Mutating a nanobody against a DUF2007 domain

The target was a small DUF2007 domain-containing protein from Bacteroidota. Its binding site spanned a strand near the N-terminus and the neighbouring helices, a surface that mixed hydrophobic and charged side chains. All structures and binding effects described here were predicted by computer, and none was measured in a laboratory.

Target sequence: MHHKLLYIAATPIEADLIASFLESQSIRTTLEHYQMASVLPVGGDLSIKILVHEAQWERAFELLKTYVQQEKEDN

Starting nanobody: QLQLVESGGGLVQAGGSMRLSCAASGFSDIIFIGWHRQAPGKQRELVAKIGLGVTLYDDSVKGRFTISRDNTKNTVYLQMNSLKVEDTAVYYCAAQALEDDGGEQYWGQGTQVTVSS

Numbering runs sequentially along each chain and follows no antibody scheme. In the starting model, the nanobody's CDR1 placed I31 against target Y7 and V68. In CDR2, K49 formed a salt bridge with target E14, and L52 lay against target I18, Y67 and V68. In CDR3, L98 rested on target F61, L64 and K65. This design was the first lead, and each variant was built on the current lead and compared with it.

D101Q left predicted binding about the same and was not kept. Aspartate and glutamine alike only grazed target L5 and W57, which suggested that this CDR3 charge mattered little.

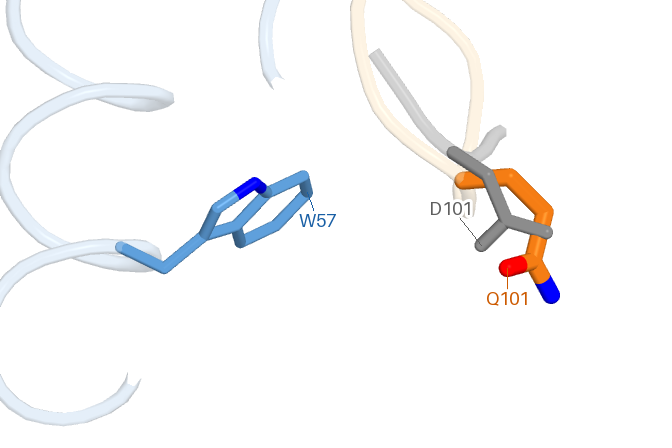
D101Q near target W57, with the old side chain gray, the new one orange and target residues blue. Throughout, dashed lines are the polar contacts of just the one model drawn; some don't hold up in repeat predictions, and the text doesn't count them.

L98V was level with the current lead by the score, so leucine stayed. Valine has less reach than the leucine that had met target F61, L64 and K65, but the variant could not be placed reliably, and contacts did not explain the tie.

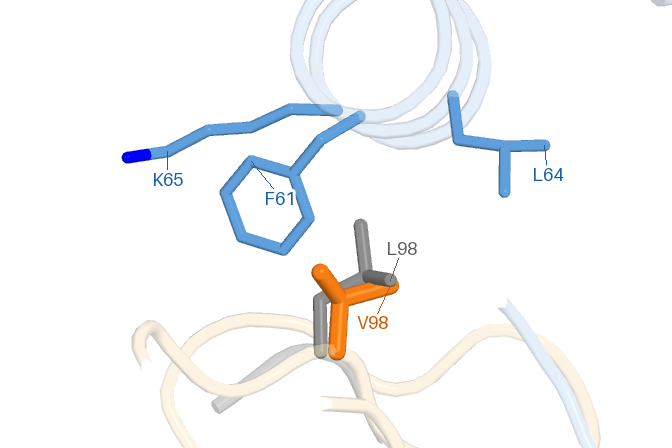
L98V laid onto the earlier pose, with target F61, L64 and K65.

A97V+E99T was predicted to improve binding greatly and became the current lead. Both CDR3 side chains were peripheral: V97 brushed target Y7, where alanine had made no steady contact, and T99 brushed target L6 as well as F61. The pose shifted, however. A backbone hydrogen bond from binder G103 to target L6 gave way to one from binder G102 to target I8, binder D100 settled on target F61, and binder Q96 stopped packing against target Y7. The pair may have acted by repositioning the loop.

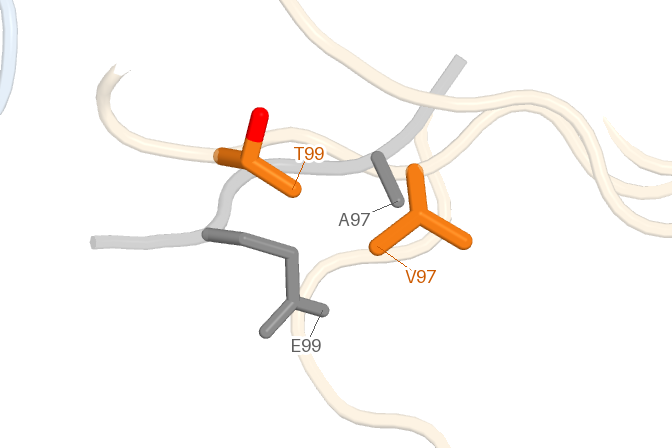
A97V+E99T, with no target residue close enough to be drawn.

T99S made little difference to predicted binding, and threonine was retained. Serine kept the same glancing contact with target L6 and F61, so the methyl group appeared dispensable.

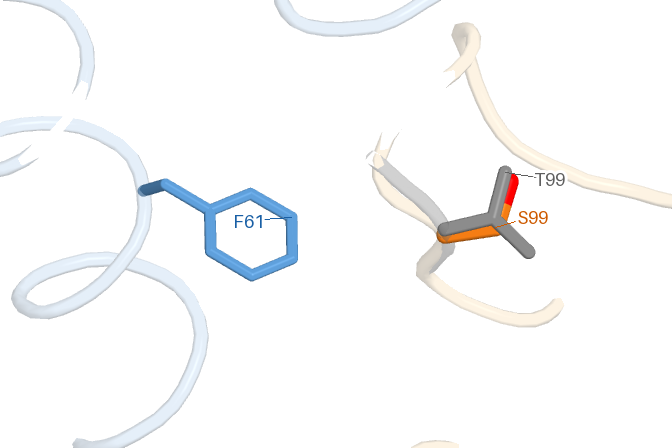
T99S beside target F61.

L52A+G103M was a far poorer predicted binder, and its model gave no dependable pose. Alanine removed most of the side chain that had covered target I18 and Y67, while methionine added bulk where glycine had skimmed target Y7. Either lost hydrophobic contact or crowding could have been responsible.

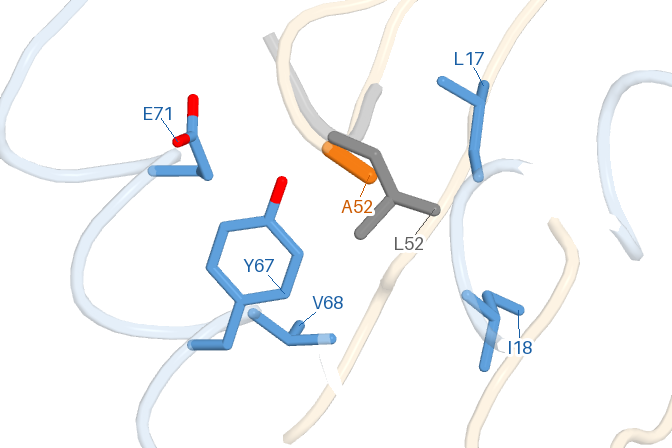
L52A laid onto the earlier pose, with target I18, Y67 and V68.

T99F was predicted to impair binding severely. Threonine had made only light contact with target L6 and F61, and the variant's placement was uncertain. Since serine was tolerated, the ring probably did not fit this loop arrangement. A residue can contribute little contact and still face limits on its shape.

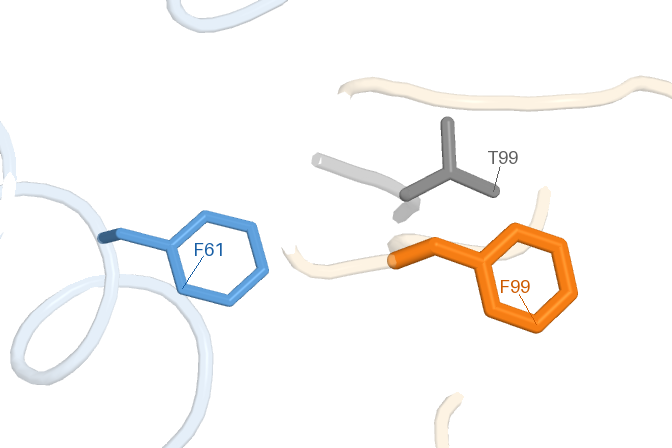
T99F laid onto the earlier pose, beside target F61.

By the score, I31N+I50T was far inferior, and no reliable pose emerged. Polar asparagine was a poor chemical substitute for the isoleucine against target Y7 and V68. Binder I50 had no steady target contact, but changing it might have disturbed the nanobody's own packing, so the blame could not be assigned.

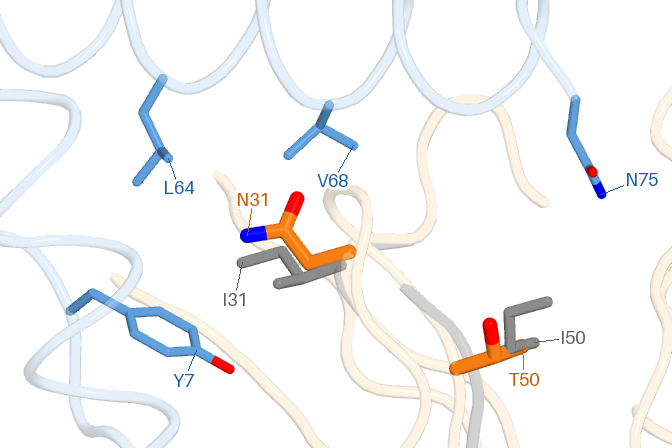
I31N+I50T laid onto the earlier pose, with target Y7, L64 and V68.

K49Y gave a poorer predicted binder. Lysine had paired its positive charge with target E14, whereas tyrosine hardly met that residue. Binder F32 gained contact with target L17 and I18, and binder L56 with target L17, but this apparently did not repay the lost salt bridge.

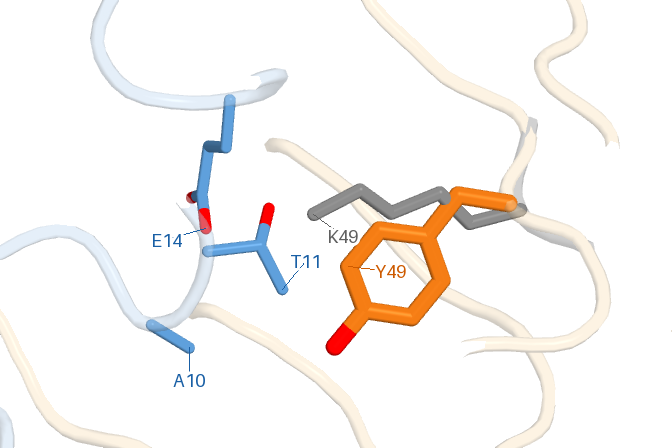
K49Y with target A10, T11 and E14, the old binder laid onto the new pose.

L98G+D101L was predicted to impair binding greatly and left the pose unresolved. Glycine removed the side chain that had rested on target F61, L64 and K65, and may have loosened CDR3. That seemed the likelier cause, since binder D101 had only grazed target L5, but the mutations were not separated.

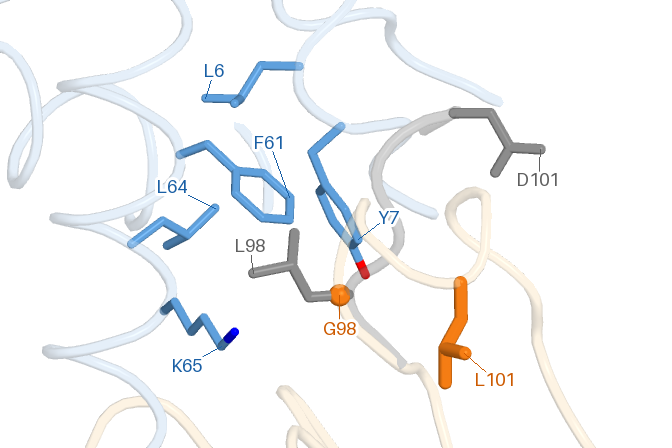
L98G+D101L laid onto the earlier pose, with target F61, L64 and K65.

L98F was far inferior to the current lead by the score. No trustworthy pose was available to inspect, but a rigid ring plausibly fitted target F61, L64 and K65 less well than branched leucine. Hydrophobicity alone did not seem sufficient here.

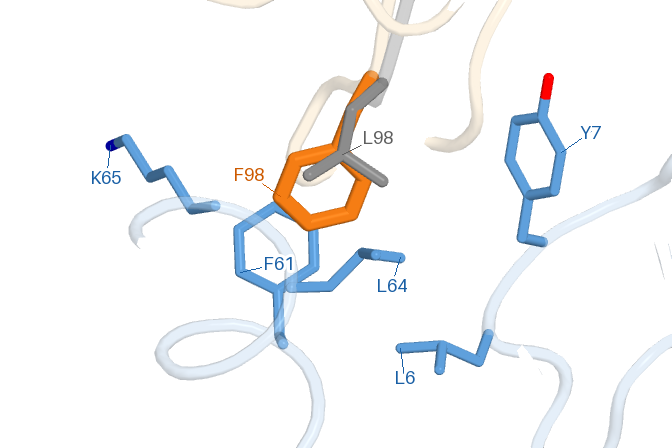
L98F laid onto the earlier pose, with target Y7, F61, L64 and K65.

With L56D+L98D, the nanobody was a much poorer predicted binder and could not be placed with confidence. Binder L56 had lain against target I13, and binder L98 against the patch around target F61. Burying carboxylates at either spot would probably cost favourable interactions with water, even with target K65 nearby.

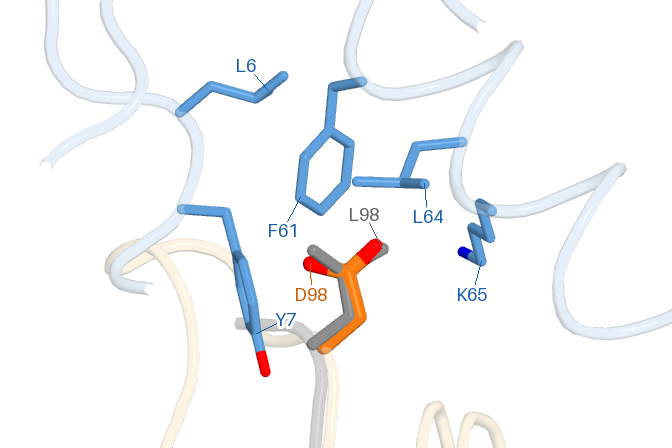
L98D laid onto the earlier pose, with target F61, L64 and K65.

I31V+Q96R was superior by the score and became the current lead. Valine preserved the contacts with target Y7 and V68. Glutamine had hydrogen-bonded to target Y7 and E14; the longer arginine instead lay against target Y7 and L46 and hydrogen-bonded to the backbone of target I8. Binder D100 also gained contact with target W57. The altered contacts pointed toward arginine, although neither mutation was tested alone.

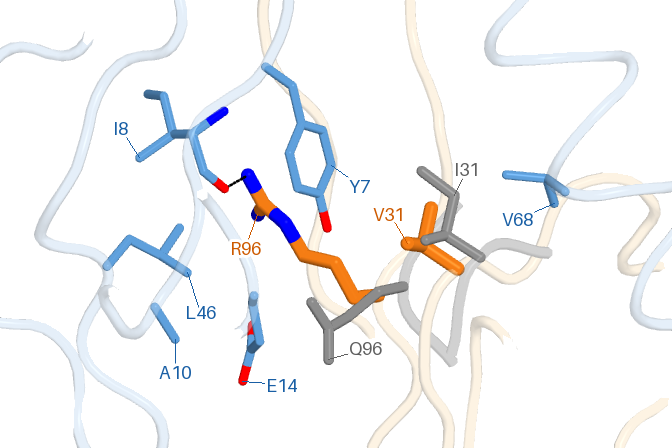
I31V+Q96R with target Y7, I8, E14, L46 and V68.

V31Y+G103I was predicted to impair binding sharply, with no credible pose. Binder V31 had sat against target Y7 and V68, and binder G103 at the fringe of the same tyrosine. Enlarging either residue may have crowded that area.

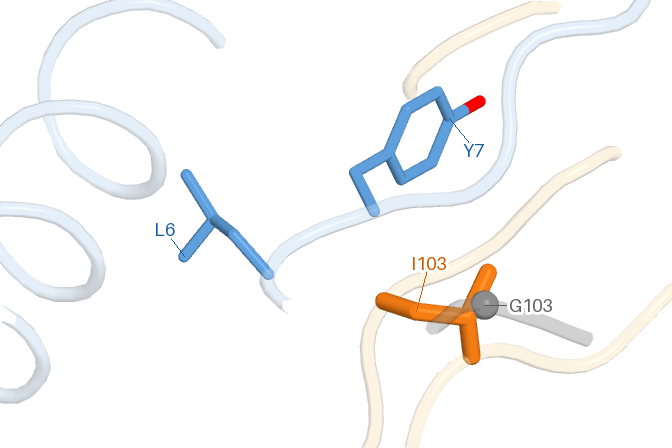
G103I laid onto the earlier pose, with target L6 and Y7.

G102H was inferior by the score. Histidine kept the backbone hydrogen bond to target I8, added one to the backbone of target L5, and touched target L5, Y7 and I8. Further contacts appeared elsewhere, but binder D100 lost its hold on target W57 and F61. That loss, or strain from replacing a flexible glycine, may have outweighed the gains.

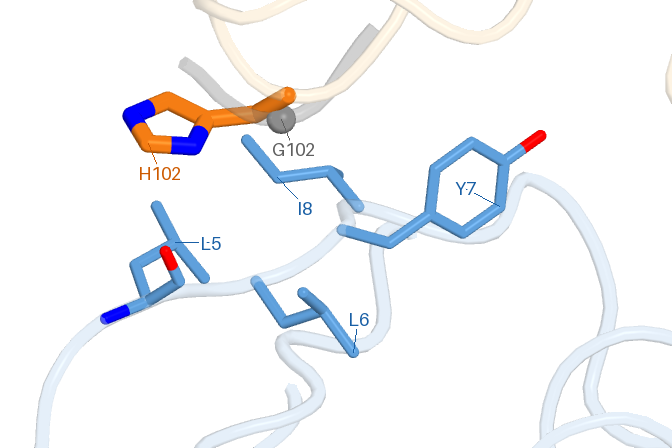
G102H beside target L5, L6, Y7 and I8.

D29F+R96W produced a far poorer predicted binder whose pose was uncertain. Binder D29 had contacted target K65 and hydrogen-bonded to target Q69, while binder R96 had bonded to the backbone of target I8. Bulky aromatic groups were unlikely to reproduce those polar interactions, though either mutation could have dominated.

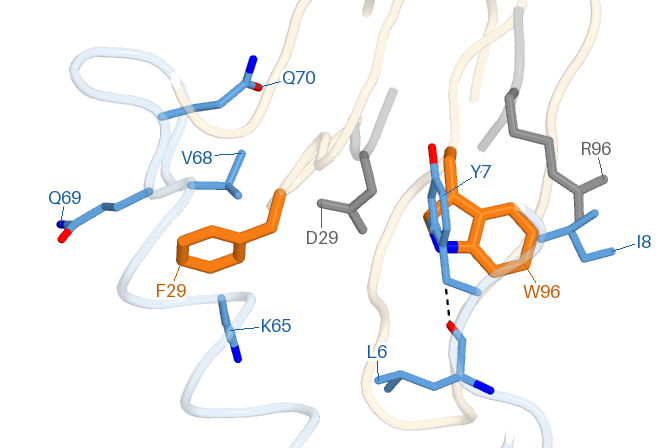
D29F+R96W with target Y7, I8, K65 and Q69.

V31I+L52I was far inferior by the score. Isoleucine at binder position 31 still met target Y7 and V68. At position 52 it still met target I18 and Y67, and backbone hydrogen bonds to target Y67 and E71 appeared. The contacts did not explain so large a drop from such conservative mutations.

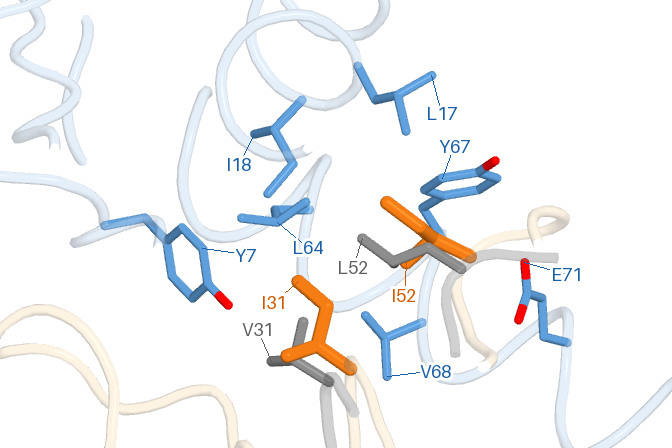
V31I+L52I with target Y7, I18, Y67, V68 and E71.

D101L+G102I was predicted to impair binding heavily. Leucine reached target W57 and isoleucine leaned on target I8, but the pose shifted, the backbone hydrogen bond to I8 disappeared, and binder D100 left target W57 and F61. The new hydrophobic contacts seemed a poor exchange for the previous loop arrangement.

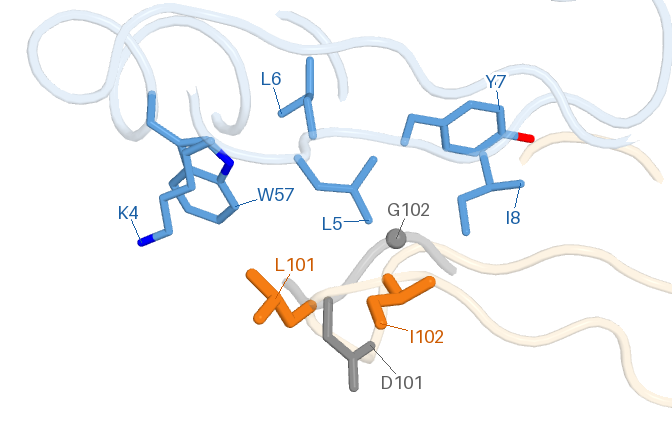
D101L+G102I with target L5, Y7, I8 and W57.

V31P+L98Y was a much poorer predicted binder, again without a reliable pose. Proline may have distorted CDR1 where valine had met target Y7 and V68. Tyrosine put a ring where leucine had met target F61, L64 and K65, echoing the unfavourable L98F.

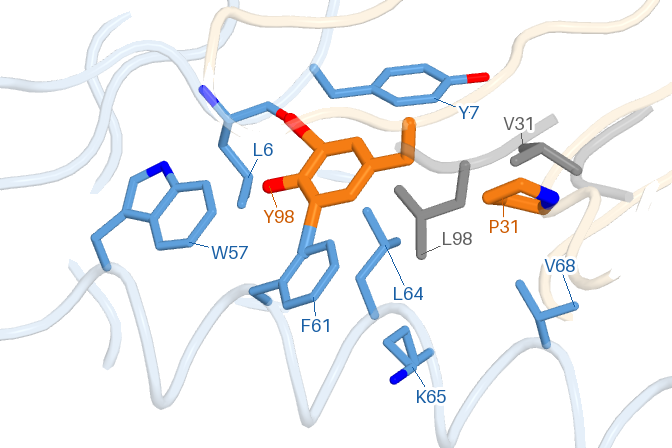
V31P+L98Y laid onto the earlier pose, with target Y7, F61, L64, K65 and V68.

D100R was predicted to improve binding and became the current lead. Arginine kept the contacts with target W57 and F61 and added a salt bridge to target E58, while binder L56 regained contact with target I13. Replacing a negative charge with a positive one near that glutamate was the likely benefit.

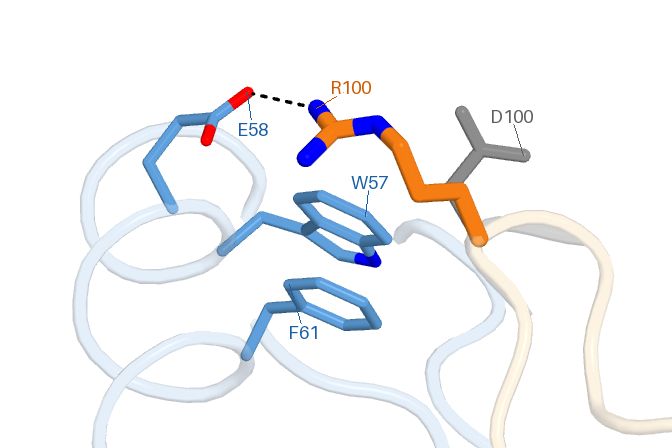
D100R with target W57, E58 and F61.

The best design overall carried I31V+Q96R+A97V+E99T+D100R. It was a far better predicted binder than the starting nanobody, and its interface was modelled with confidence.

Final nanobody: QLQLVESGGGLVQAGGSMRLSCAASGFSDIVFIGWHRQAPGKQRELVAKIGLGVTLYDDSVKGRFTISRDNTKNTVYLQMNSLKVEDTAVYYCAARVLTRDGGEQYWGQGTQVTVSS

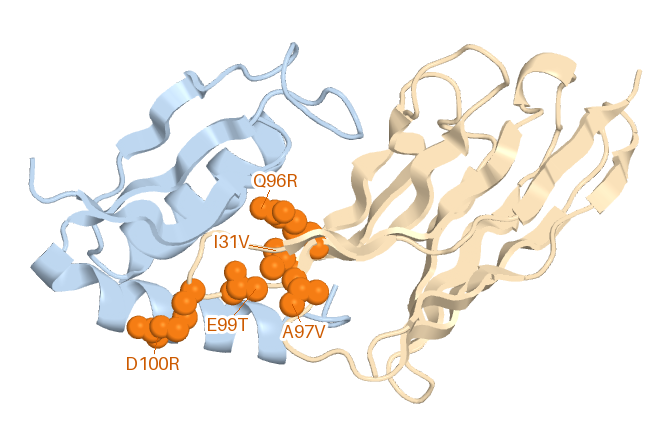
The final complex, with the target pale blue, the binder pale orange and side chains that differ from the start as orange spheres.

Taken together, the predictions favoured aliphatic side chains of fitting shape on the target's hydrophobic patches: binder V31 on target Y7 and V68, binder L52 on target I18, Y67 and V68, binder L56 on target I13, and binder L98 on target Y7, F61, L64 and K65. They also favoured positive charges facing the target's glutamates, with binder K49 at E14 and binder R100 at E58. Along the target's strand, binder R96 and G102 both hydrogen-bonded to the backbone of target I8, in a loop that carried valine at 97 and did equally well with threonine or serine at 99.

The clearest changes to avoid in the binder were phenylalanine at 98 or 99, tyrosine in place of K49, and histidine in place of G102. Paired mutations also cautioned, less directly, against polar or very small residues at the hydrophobic contacts and against bulk at 31, 102 or 103. Extra contacts were not rewarded when a salt bridge or the seating of CDR3 was lost along with them.